The target is release factor glutamine methyltransferase, with the sequence: MKQHEVLRRASLFLEENNREPKMAELLLQHYLGVSRSKFFTMMNEEVPESVLNQFHHALTEHAETGVPFEHITGFASFYSRDFLVNEYTLIPRPETEELIAYVVQTASAEPMRIADIGTGSGIIAITLALELPQAIVYATDISKEALKLAEKNAARLGADITFLEGDYLEPLIDHKITTDLIISNPPYISPDEKMLLSDTVKNFDPKEALFAEDNGLAAYKAIIRRLRDTLNQNGGNVLFEIGHRQGSDVQGLLQTAIPEMDVSVIRDINGKQRIVHGFCDSLASDK

The starting design is a minibinder of 63 residues: SPFSEPINQIRAIIDNVMREYPGDTKSEQHDKAEARVKERFKNSKIYGFILYLFDKLFLRALQ

Predicted structure:
């Protein structure tokens, strides 16, 4: 049976069972063992019988129980590595890889002290530690469950990370840790936008990882408020992932809080605002 | 864009494969283009991201 026929039948079956049709694509792609772009080149190819058998078994289980895709696979791919995932952490987004590449491409040979704020499954912290073996990496999260998963991922992938439980920058401040880079992909979706999200997004991710008060800006404000207490006074960087319309708002928050900071909004491969980078070569401390 | 150079190089590889092998299936073109990108960027500091860029750019070229 050709791939497009398999997908059509599976999508109808999922709809009849009140499930998202896109799950058929995710499951079949998984059992074919191919990238997203490769998957879409194969629509007229025959699906192997062994793949069909595995696919139909998983598809039926999902249709009957609602078991999430990640519980079926146990992993998410990020920056060419597999990370354990669960219900307590955000499923890695492809766009977040652009943060990693930005840091790695611009990093000097000198060691950096890096803190990942709201680390979740550990994807940013662990990937940076593996890609920059000279870096000293800290990762914070308020969720004990997220940190348990991140520690398991770090051990499994061989990354050396110092994990700290706490709210935003507070664990760093309490331990008197200064950093050269604060990096974060915080929750930034406004609660008012909840009904615009697909059931797939709602079912995969904890709401604490998606939503932020104050029109999606509360997490940025909380981090920015304490940056002077944690950034290296001889120069420091902050890097945020942002929503595609948040560039000027987050840039404005940084420039207001730290007027000496040079702030840029960087667009992703699709031309959407994605990254806010703040840099300062001399930072005054108000002690 | 901080990735303009690798993006342009990957686009050129994809375009060249599609032009050089017009009789290939899209699956065969994909595999040839992927192999060339992997070889071209095998020593890149951002190799894991190069594979992400290829996936996005090839998918875009299918559309």
């Amino acid at each position: 049976m050709k791939q497009h026929e398999v997908l059509r039948r599976a999508s109808l079956f999922l709809e009849e069972n009140n499930r998202e049709p896109k799950m058929a694509e995710l499951l079949l792609q998984h059992y074919l063992g191919v990238s997203r772009s490769k998957f879409f080149t194969m629509m007229n190819e025959e699906v192997p019988e062994s793949v069909l058998n595995q696919f139909h078994h998983a598809l039926t289980e999902h249709a009957e129980t609602g078991v999430p895709f990640e519980h079926i696979t146990g992993f998410a791919s990020f920056y060419s590595r597999d990370f354990l995932v669960n219900e307590y952490t955000l499923i890695p987004r492809p766009e977040t890889e652009e943060l990693i590449a930005y840091v790695v491409q611009t990093a000097s040979a000198e060691p950096m002290r890096i803190a990942d704020i709201g680390t979740g499954s550990g994807i940013i912290a662990i990937t940076l530690a593996l890609e920059l073996p000279q870096a000293i990496v800290y990762a914070t999260d308020i969720s004990k469950e997220a940190l348990k998963l991140a520690e398991k991922n770090a051990a499994r992938l061989g990354a050396d990370i110092t994990f700290l439980e706490g709210d935003y920058l507070e664990p760093l401040i309490d331990h008197k840790i200064t950093t050269d880079l604060i990096i974060s992909n915080p929750p930034y979706i406004s609660p008012d936008e909840k009904m615009l999200l697909s059931d797939t997004v709602k079912n995969f991710d904890p709401k604490e990882a998606l939503f932020a008060e104050d029109n999606g800006l509360a997490a940025y404000k909380a981090i920015i408020r304490r940056l002077r207490d944690t950034l290296n006074q001889n120069g420091g960087n902050v890097l945020f992932e942002i929503g595609h319309r948040q560039g000027s708002d987050v840039q404005g928050l940084l420039q207001t809080a730290i007027p000496e900071m040079d702030v840029s909004v960087i667009r992703d491969i699709n031309g959407k605002q994605r990254i806010v980078h703040g840099f300062c070569d001399s930072l005054a401390s108000d002690k | 864009s901080p990735f303009s150079e690798p993006i342009n190089q990957i686009r050129a590889i994809i375009d060249n494969v599609m032009r050089e092998y017009p009789g290939d299936t899209k699956s065969e073109q994909h595999d040839k283009a992927e192999a060339r990108v992997k070889e071209r960027f095998k020593n890149s500091k951002i190799y894991g991201f190069i594979l992400y860029l290829f996936d996005k750019l090839f998918l875009r070229a299918l559309q």

The site on the target is largely helical. One stretch presents Pro94, Glu97, Glu98, Ala101, Tyr102, Val104 and Gln105, with Tyr79, Ser80 and Arg81 nearby. These helical residues and Tyr79 meet the binder's N-terminus, the loop before its third helix and the beginning of that helix. A second patch, from target Ser35 to Thr41, faces the binder's second helix and the end of its third, while a target loop contributes Ile269 and Asn270. All complexes described here are computer models, and every binding outcome is predicted from them, not measured.

## Trial 1: G48K

The substitution G48K, in the binder's third helix, outperforms the starting design in silico. Glycine only grazes target Tyr79, Ser80 and Glu97, whereas lysine lies against Tyr79, Ser80 and Arg81. The added packing, and perhaps lysine's greater helix propensity, seems to outweigh the cost of placing a positive charge near Arg81. Lys48 is carried forward.

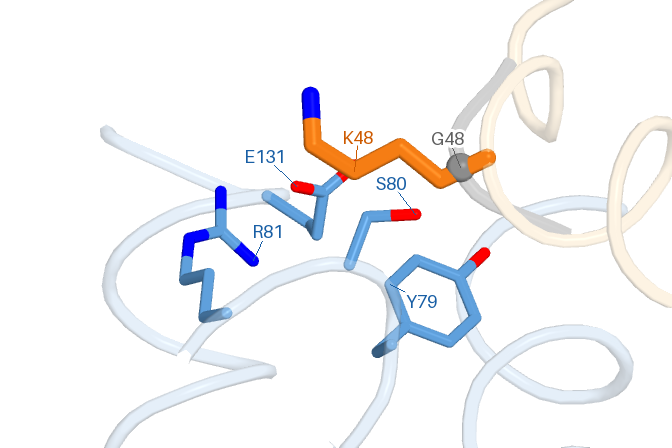
G48K beside target Tyr79, Ser80, Arg81 and Glu131, with the old side chain in gray, the new one in orange and target residues in blue. The close-ups each come from a single predicted structure, whose polar contacts are dashed; some don't hold up in repeat predictions, and the text doesn't count them.

## Trial 2: L59A

With L59A, near the end of the third helix, predicted binding is essentially unchanged. Leucine rests on target Arg36, Ser37 and Phe40, and alanine reaches only Ser37. Elsewhere, binder Lys48 gains contact with target Glu131 and binder Lys45 leaves target Val104. The full bulk of leucine appears dispensable, but the substitution offers no advantage and is not kept.

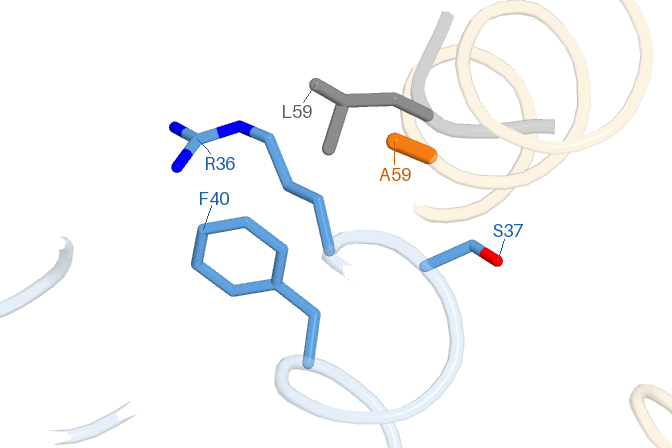
L59A with target Arg36, Ser37 and Phe40.

## Trial 3: P2F

Introducing P2F into the N-terminal loop improves predicted binding over the best design so far. Proline touches target Tyr102 and Ile266. Phenylalanine keeps Tyr102 and trades Ile266 for Gln105 and Thr106, while the neighboring binder Phe3 gives up Gln105. A broad aromatic ring probably covers this face of the target helix better than the compact proline does. Phe2 joins Lys48 in the design.

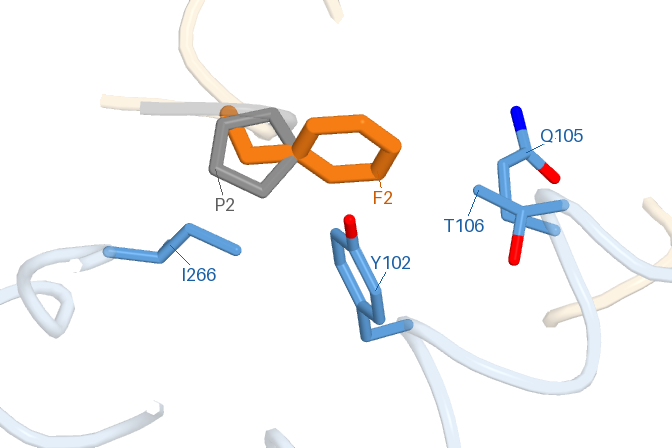
P2F with target Tyr102, Gln105, Thr106 and Ile266.

## Trial 4: F3Y

The next substitution, F3Y, is strongly disfavored by the calculation. Binder Phe3 sits against target Ala101 and Tyr102. Tyrosine leaves both and lies against Glu98, Asp268 and Ile269, hydrogen bonding to Glu98 and to the backbone of Arg267, Asp268 and Ile269. Binder Phe2 shifts from Thr106 to Ala101, and binder Lys45 loses its hold on Val104.

The hydroxyl seems to draw the ring out of a nonpolar seat. Hydrogen bonds that merely replace those made with water may offer little in return. Phe3 stays.

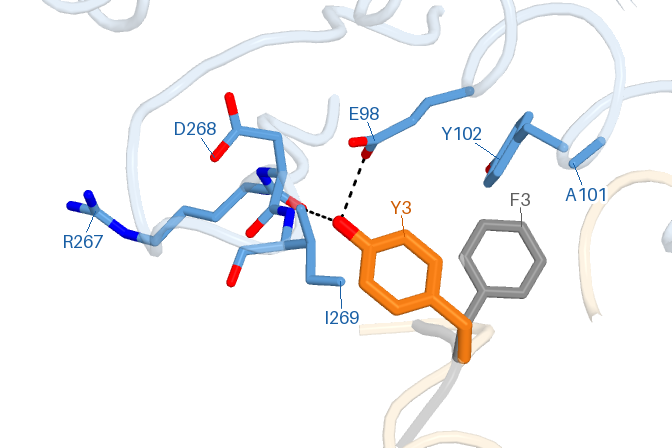
F3Y among target Glu98, Ala101, Tyr102, Arg267, Asp268 and Ile269.

## Trial 5: L53N

The L53N variant, altered in the third helix, is predicted to bind much more weakly than the best design so far. Leucine packs against target Ile269, which asparagine hardly reaches. Other contacts go too: binder Lys45 and Asp55 lose hydrogen bonds to the backbone of target Val104 and Ser37, respectively, and binder Leu59 leaves Ser37. Asparagine is polar and a poor helix former, so it may both remove a hydrophobic contact and unsettle the helix. Leu53 is retained.

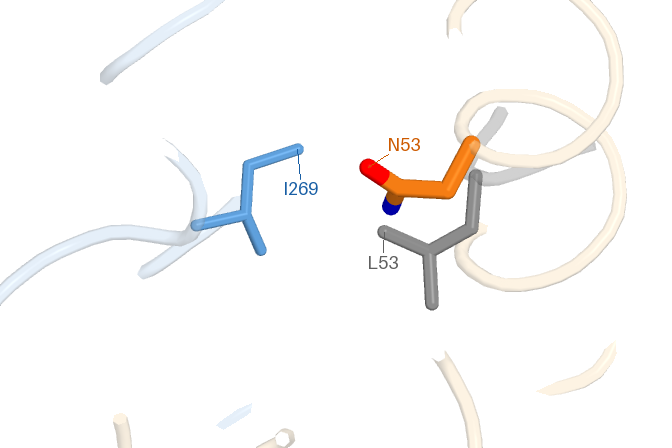
L53N beside target Ile269.

## Trial 6: F3H

Returning to position 3, F3H underperforms in silico by a wide margin and is discarded. Histidine abandons target Ala101 and Tyr102 to lie against Glu98 and Asp268, with a hydrogen bond to Glu98. Binder Phe2 again moves from Thr106 to Ala101. Tyrosine and histidine differ in size yet cause a similar rearrangement, which suggests that the polar group on the ring is the shared problem.

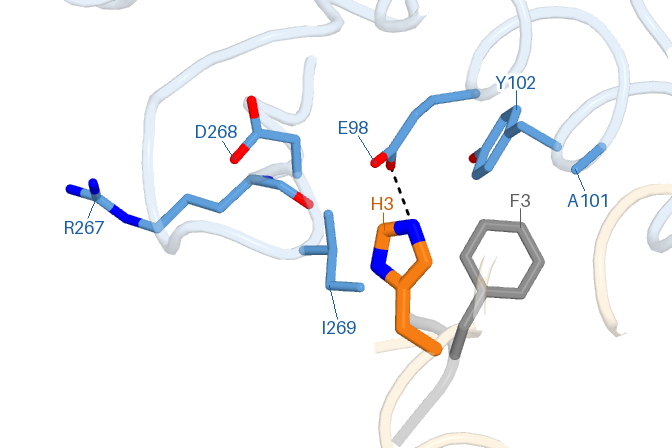
F3H among target Glu98, Ala101, Tyr102, Arg267, Asp268 and Ile269.

## Trial 7: Y52H

Y52H, in the third helix, leaves predicted binding about where it was. Tyrosine lies on target Pro94 and Glu97, whereas histidine lies on Tyr79 and Glu97 and hydrogen bonds to Ser80 and Glu97. Binder Lys48 exchanges its contact with target Arg81 for a salt bridge to Glu131, and binder Lys56 meets target Ile269. The gains and losses apparently balance on this fairly polar surface, and the design keeps Tyr52.

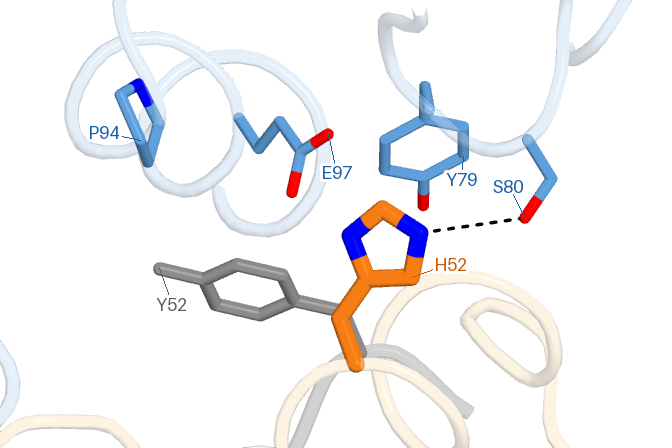
Y52H with target Tyr79, Ser80, Pro94 and Glu97.

## Trial 8: K48Q

Predicted binding is reduced by K48Q. Glutamine still packs against target Tyr79 and Ser80 and adds a hydrogen bond to Ser80, but it no longer contacts Arg81. Removing the like-charge pairing thus brings no net benefit. Lysine's longer reach may matter, as may its attraction to target Glu131, which it meets in some models. Lys48 remains.

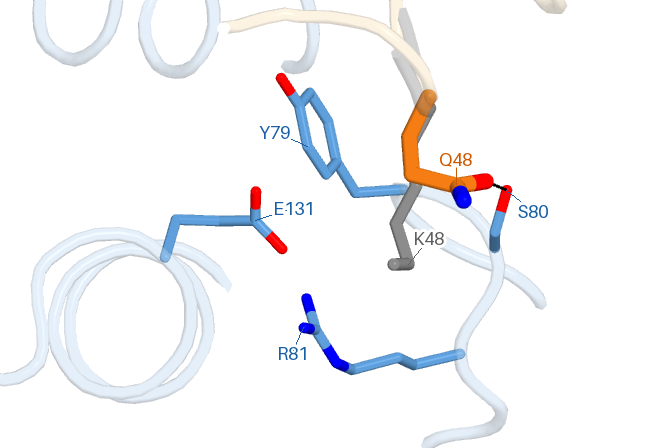
K48Q with target Tyr79, Ser80, Arg81 and Glu131.

## Trial 9: I7V, T25S and L59V

Made together, I7V, T25S and L59V are favored by the calculation over the best design so far. In the first helix, Val7 only brushes target Ile269, against which isoleucine had packed. Loop position 25 makes no persistent target contact as either threonine or serine. Val59 preserves leucine's contacts with target Arg36, Ser37 and Phe40. Binder Asp55 also gains packing against target Ser37, and binder Lys56 against Ile269.

The smaller side chains may let the third helix settle more closely, but the contacts do not clearly explain the gain, and no single substitution can be credited. All three are carried forward.

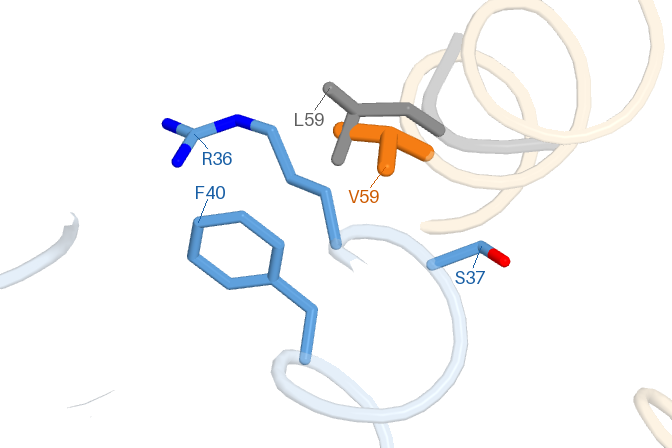
L59V with target Arg36, Ser37 and Phe40.

## Trial 10: F49L

With F49L, predicted binding is sharply reduced. Binder Phe49, in the third helix, is surrounded by target Tyr79, Glu97, Glu98 and Ala101. The leucine variant yields no reliable model of the complex, so its contacts cannot be described. Since leucine is also hydrophobic, the size and flat shape of the ring are probably what this position needs. Phe49 is kept.

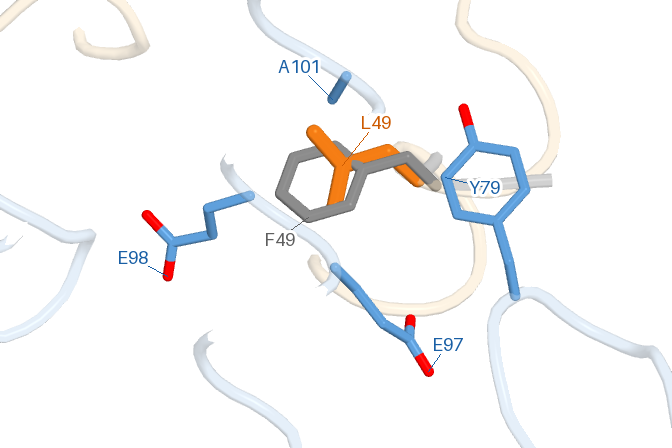
F49L with target Tyr79, Glu97, Glu98 and Ala101.

## Trial 11: F49Q

At the same position, F49Q is heavily disfavored in silico and is set aside. Once more the binder cannot be placed on the target with confidence. Glutamine could in principle hydrogen bond to target Glu97 or Glu98, but it lacks the broad face that phenylalanine presents to them and to Tyr79 and Ala101. Taken with the leucine result, this points to Phe49 as an anchor of the interface.

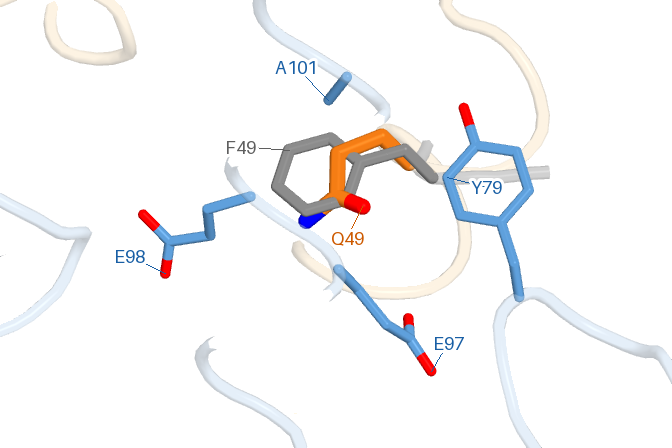
F49Q with target Tyr79, Glu97, Glu98 and Ala101.

## Trial 12: S1F, F54M and R60F

The combination of S1F, F54M and R60F is predicted to bind more weakly than the best design so far. At the N-terminus, Phe1 packs against target Asp268 and Ile269, which serine only skims. In the third helix, Met54 loses phenylalanine's faint contact with target Ser37, and Phe60 forfeits arginine's hydrogen bond to target Asn270 without finding another partner. Binder Leu53 also leaves Ile269, although binder Asp55 gains a hydrogen bond to target Ser35.

The losses around Ile269 and Asn270 are a plausible cause, but the three effects cannot be separated. None of the substitutions is adopted.

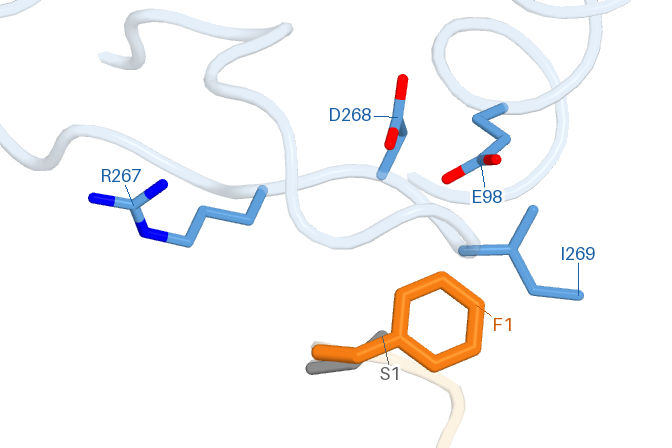
S1F with target Glu98, Arg267, Asp268 and Ile269.

## Trial 13: V59E

V59E underperforms the best design so far in silico. Valine rests on target Arg36, Ser37 and Phe40, whereas glutamate makes no lasting contact, even with the oppositely charged Arg36. The binder's second helix loosens too: Lys26 leaves target Thr41, and Ser27 and His30 lose their hydrogen bonds to target Lys38 and Ser37. Because even alanine is tolerated here, the likelier cause is a charge beside Phe40, not simply lost packing. Val59 stays.

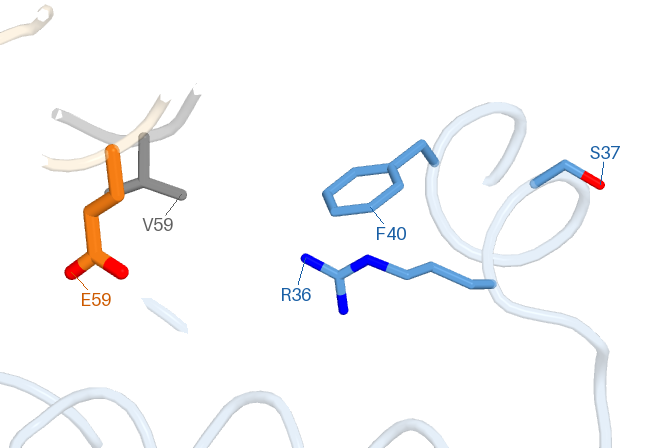
V59E with target Arg36, Ser37 and Phe40.

## Trial 14: D31E

Lengthening an acidic side chain in the second helix through D31E makes no appreciable difference to predicted binding. Aspartate forms a salt bridge with target Lys38, while glutamate has no stable partner on the target. The bridge therefore seems to contribute little, as is common for ion pairs exposed to water. The design continues with Asp31.

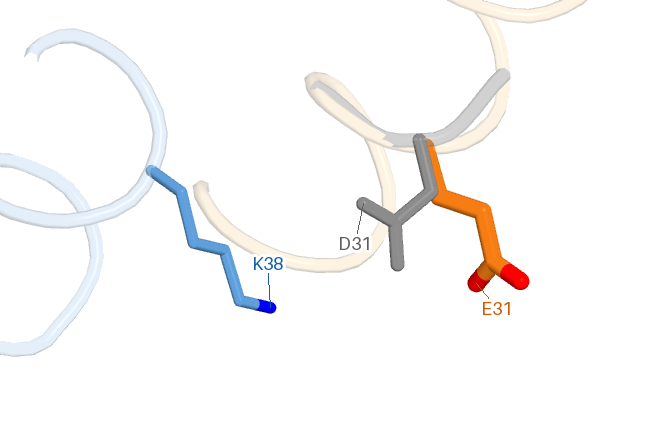
D31E beside target Lys38.

## Trial 15: S1V

The calculation is indifferent to S1V. Serine lightly touches target Arg267, Asp268 and Ile269, and valine packs against Asp268. A small nonpolar contact with a charged residue, made from a presumably mobile chain end, is probably worth little. Ser1 is retained.

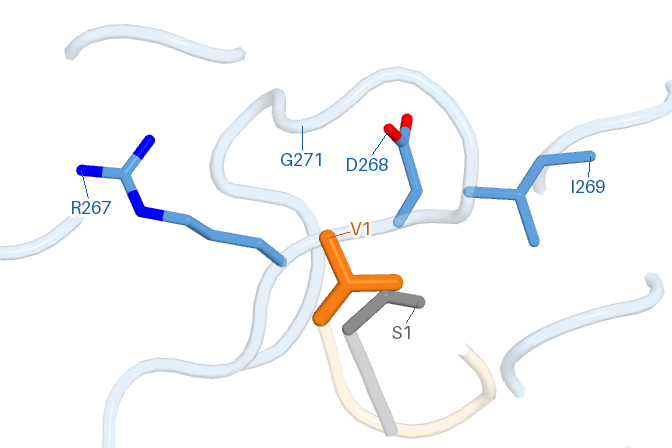
S1V with target Arg267, Asp268, Ile269 and Gly271.

## Trial 16: K26L

K26L, in the second helix, performs about as well in silico as the best design so far. Lysine and leucine both lie against target Thr41, which suggests that this contact uses the hydrocarbon part of the side chain and does not depend on charge. Lys26 is left in place.

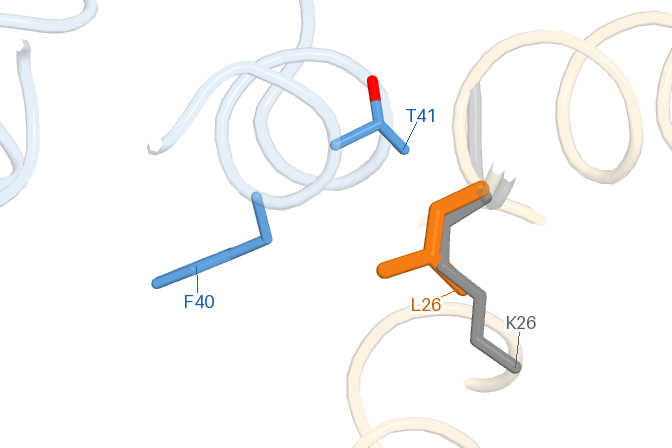
K26L with target Phe40 and Thr41.

## The resulting design and its interface

The best design overall is that of trial 9, which carries P2F, I7V, T25S, G48K and L59V. It is predicted to bind much more tightly than the starting design, and its interface is modeled with confidence.

Its sequence is: SFFSEPVNQIRAIIDNVMREYPGDSKSEQHDKAEARVKERFKNSKIYKFILYLFDKLFVRALQ

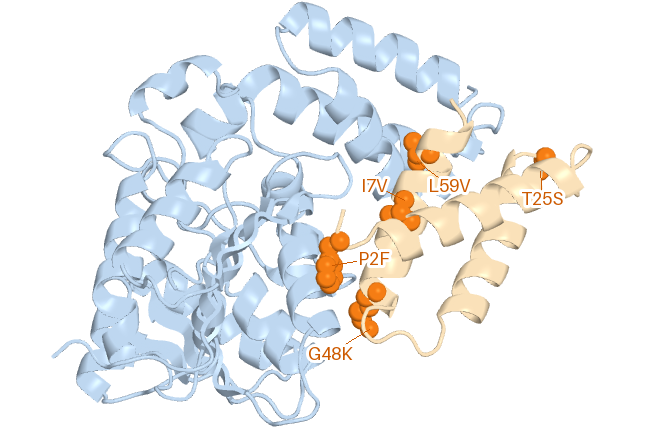
The whole final complex, with the target in pale blue, the binder in pale orange and the side chains that differ from the start as orange spheres.

For this target, the predictions favor a binder built around a few nonpolar contacts. Position 49 calls for phenylalanine against target Tyr79, Glu97, Glu98 and Ala101, and position 3 for phenylalanine against Ala101 and Tyr102. Leucine at 53 suits target Ile269, and a further phenylalanine at 2 extends the packing over Tyr102, Gln105 and Thr106. At 48, lysine is preferred to glycine or glutamine despite the nearby target Arg81. Position 59, beside target Phe40, accepts nonpolar side chains of several sizes. Positions 1, 26, 31 and 52 each tolerate the replacement tested alone, while the separate worth of Arg60 is unresolved.

The calculations argue against polar rings at position 3, the loss of the ring at 49, asparagine at 53 and a negative charge at 59. Where a nonpolar side chain already fits this target, they favor preserving its packing over exchanging it for new hydrogen bonds.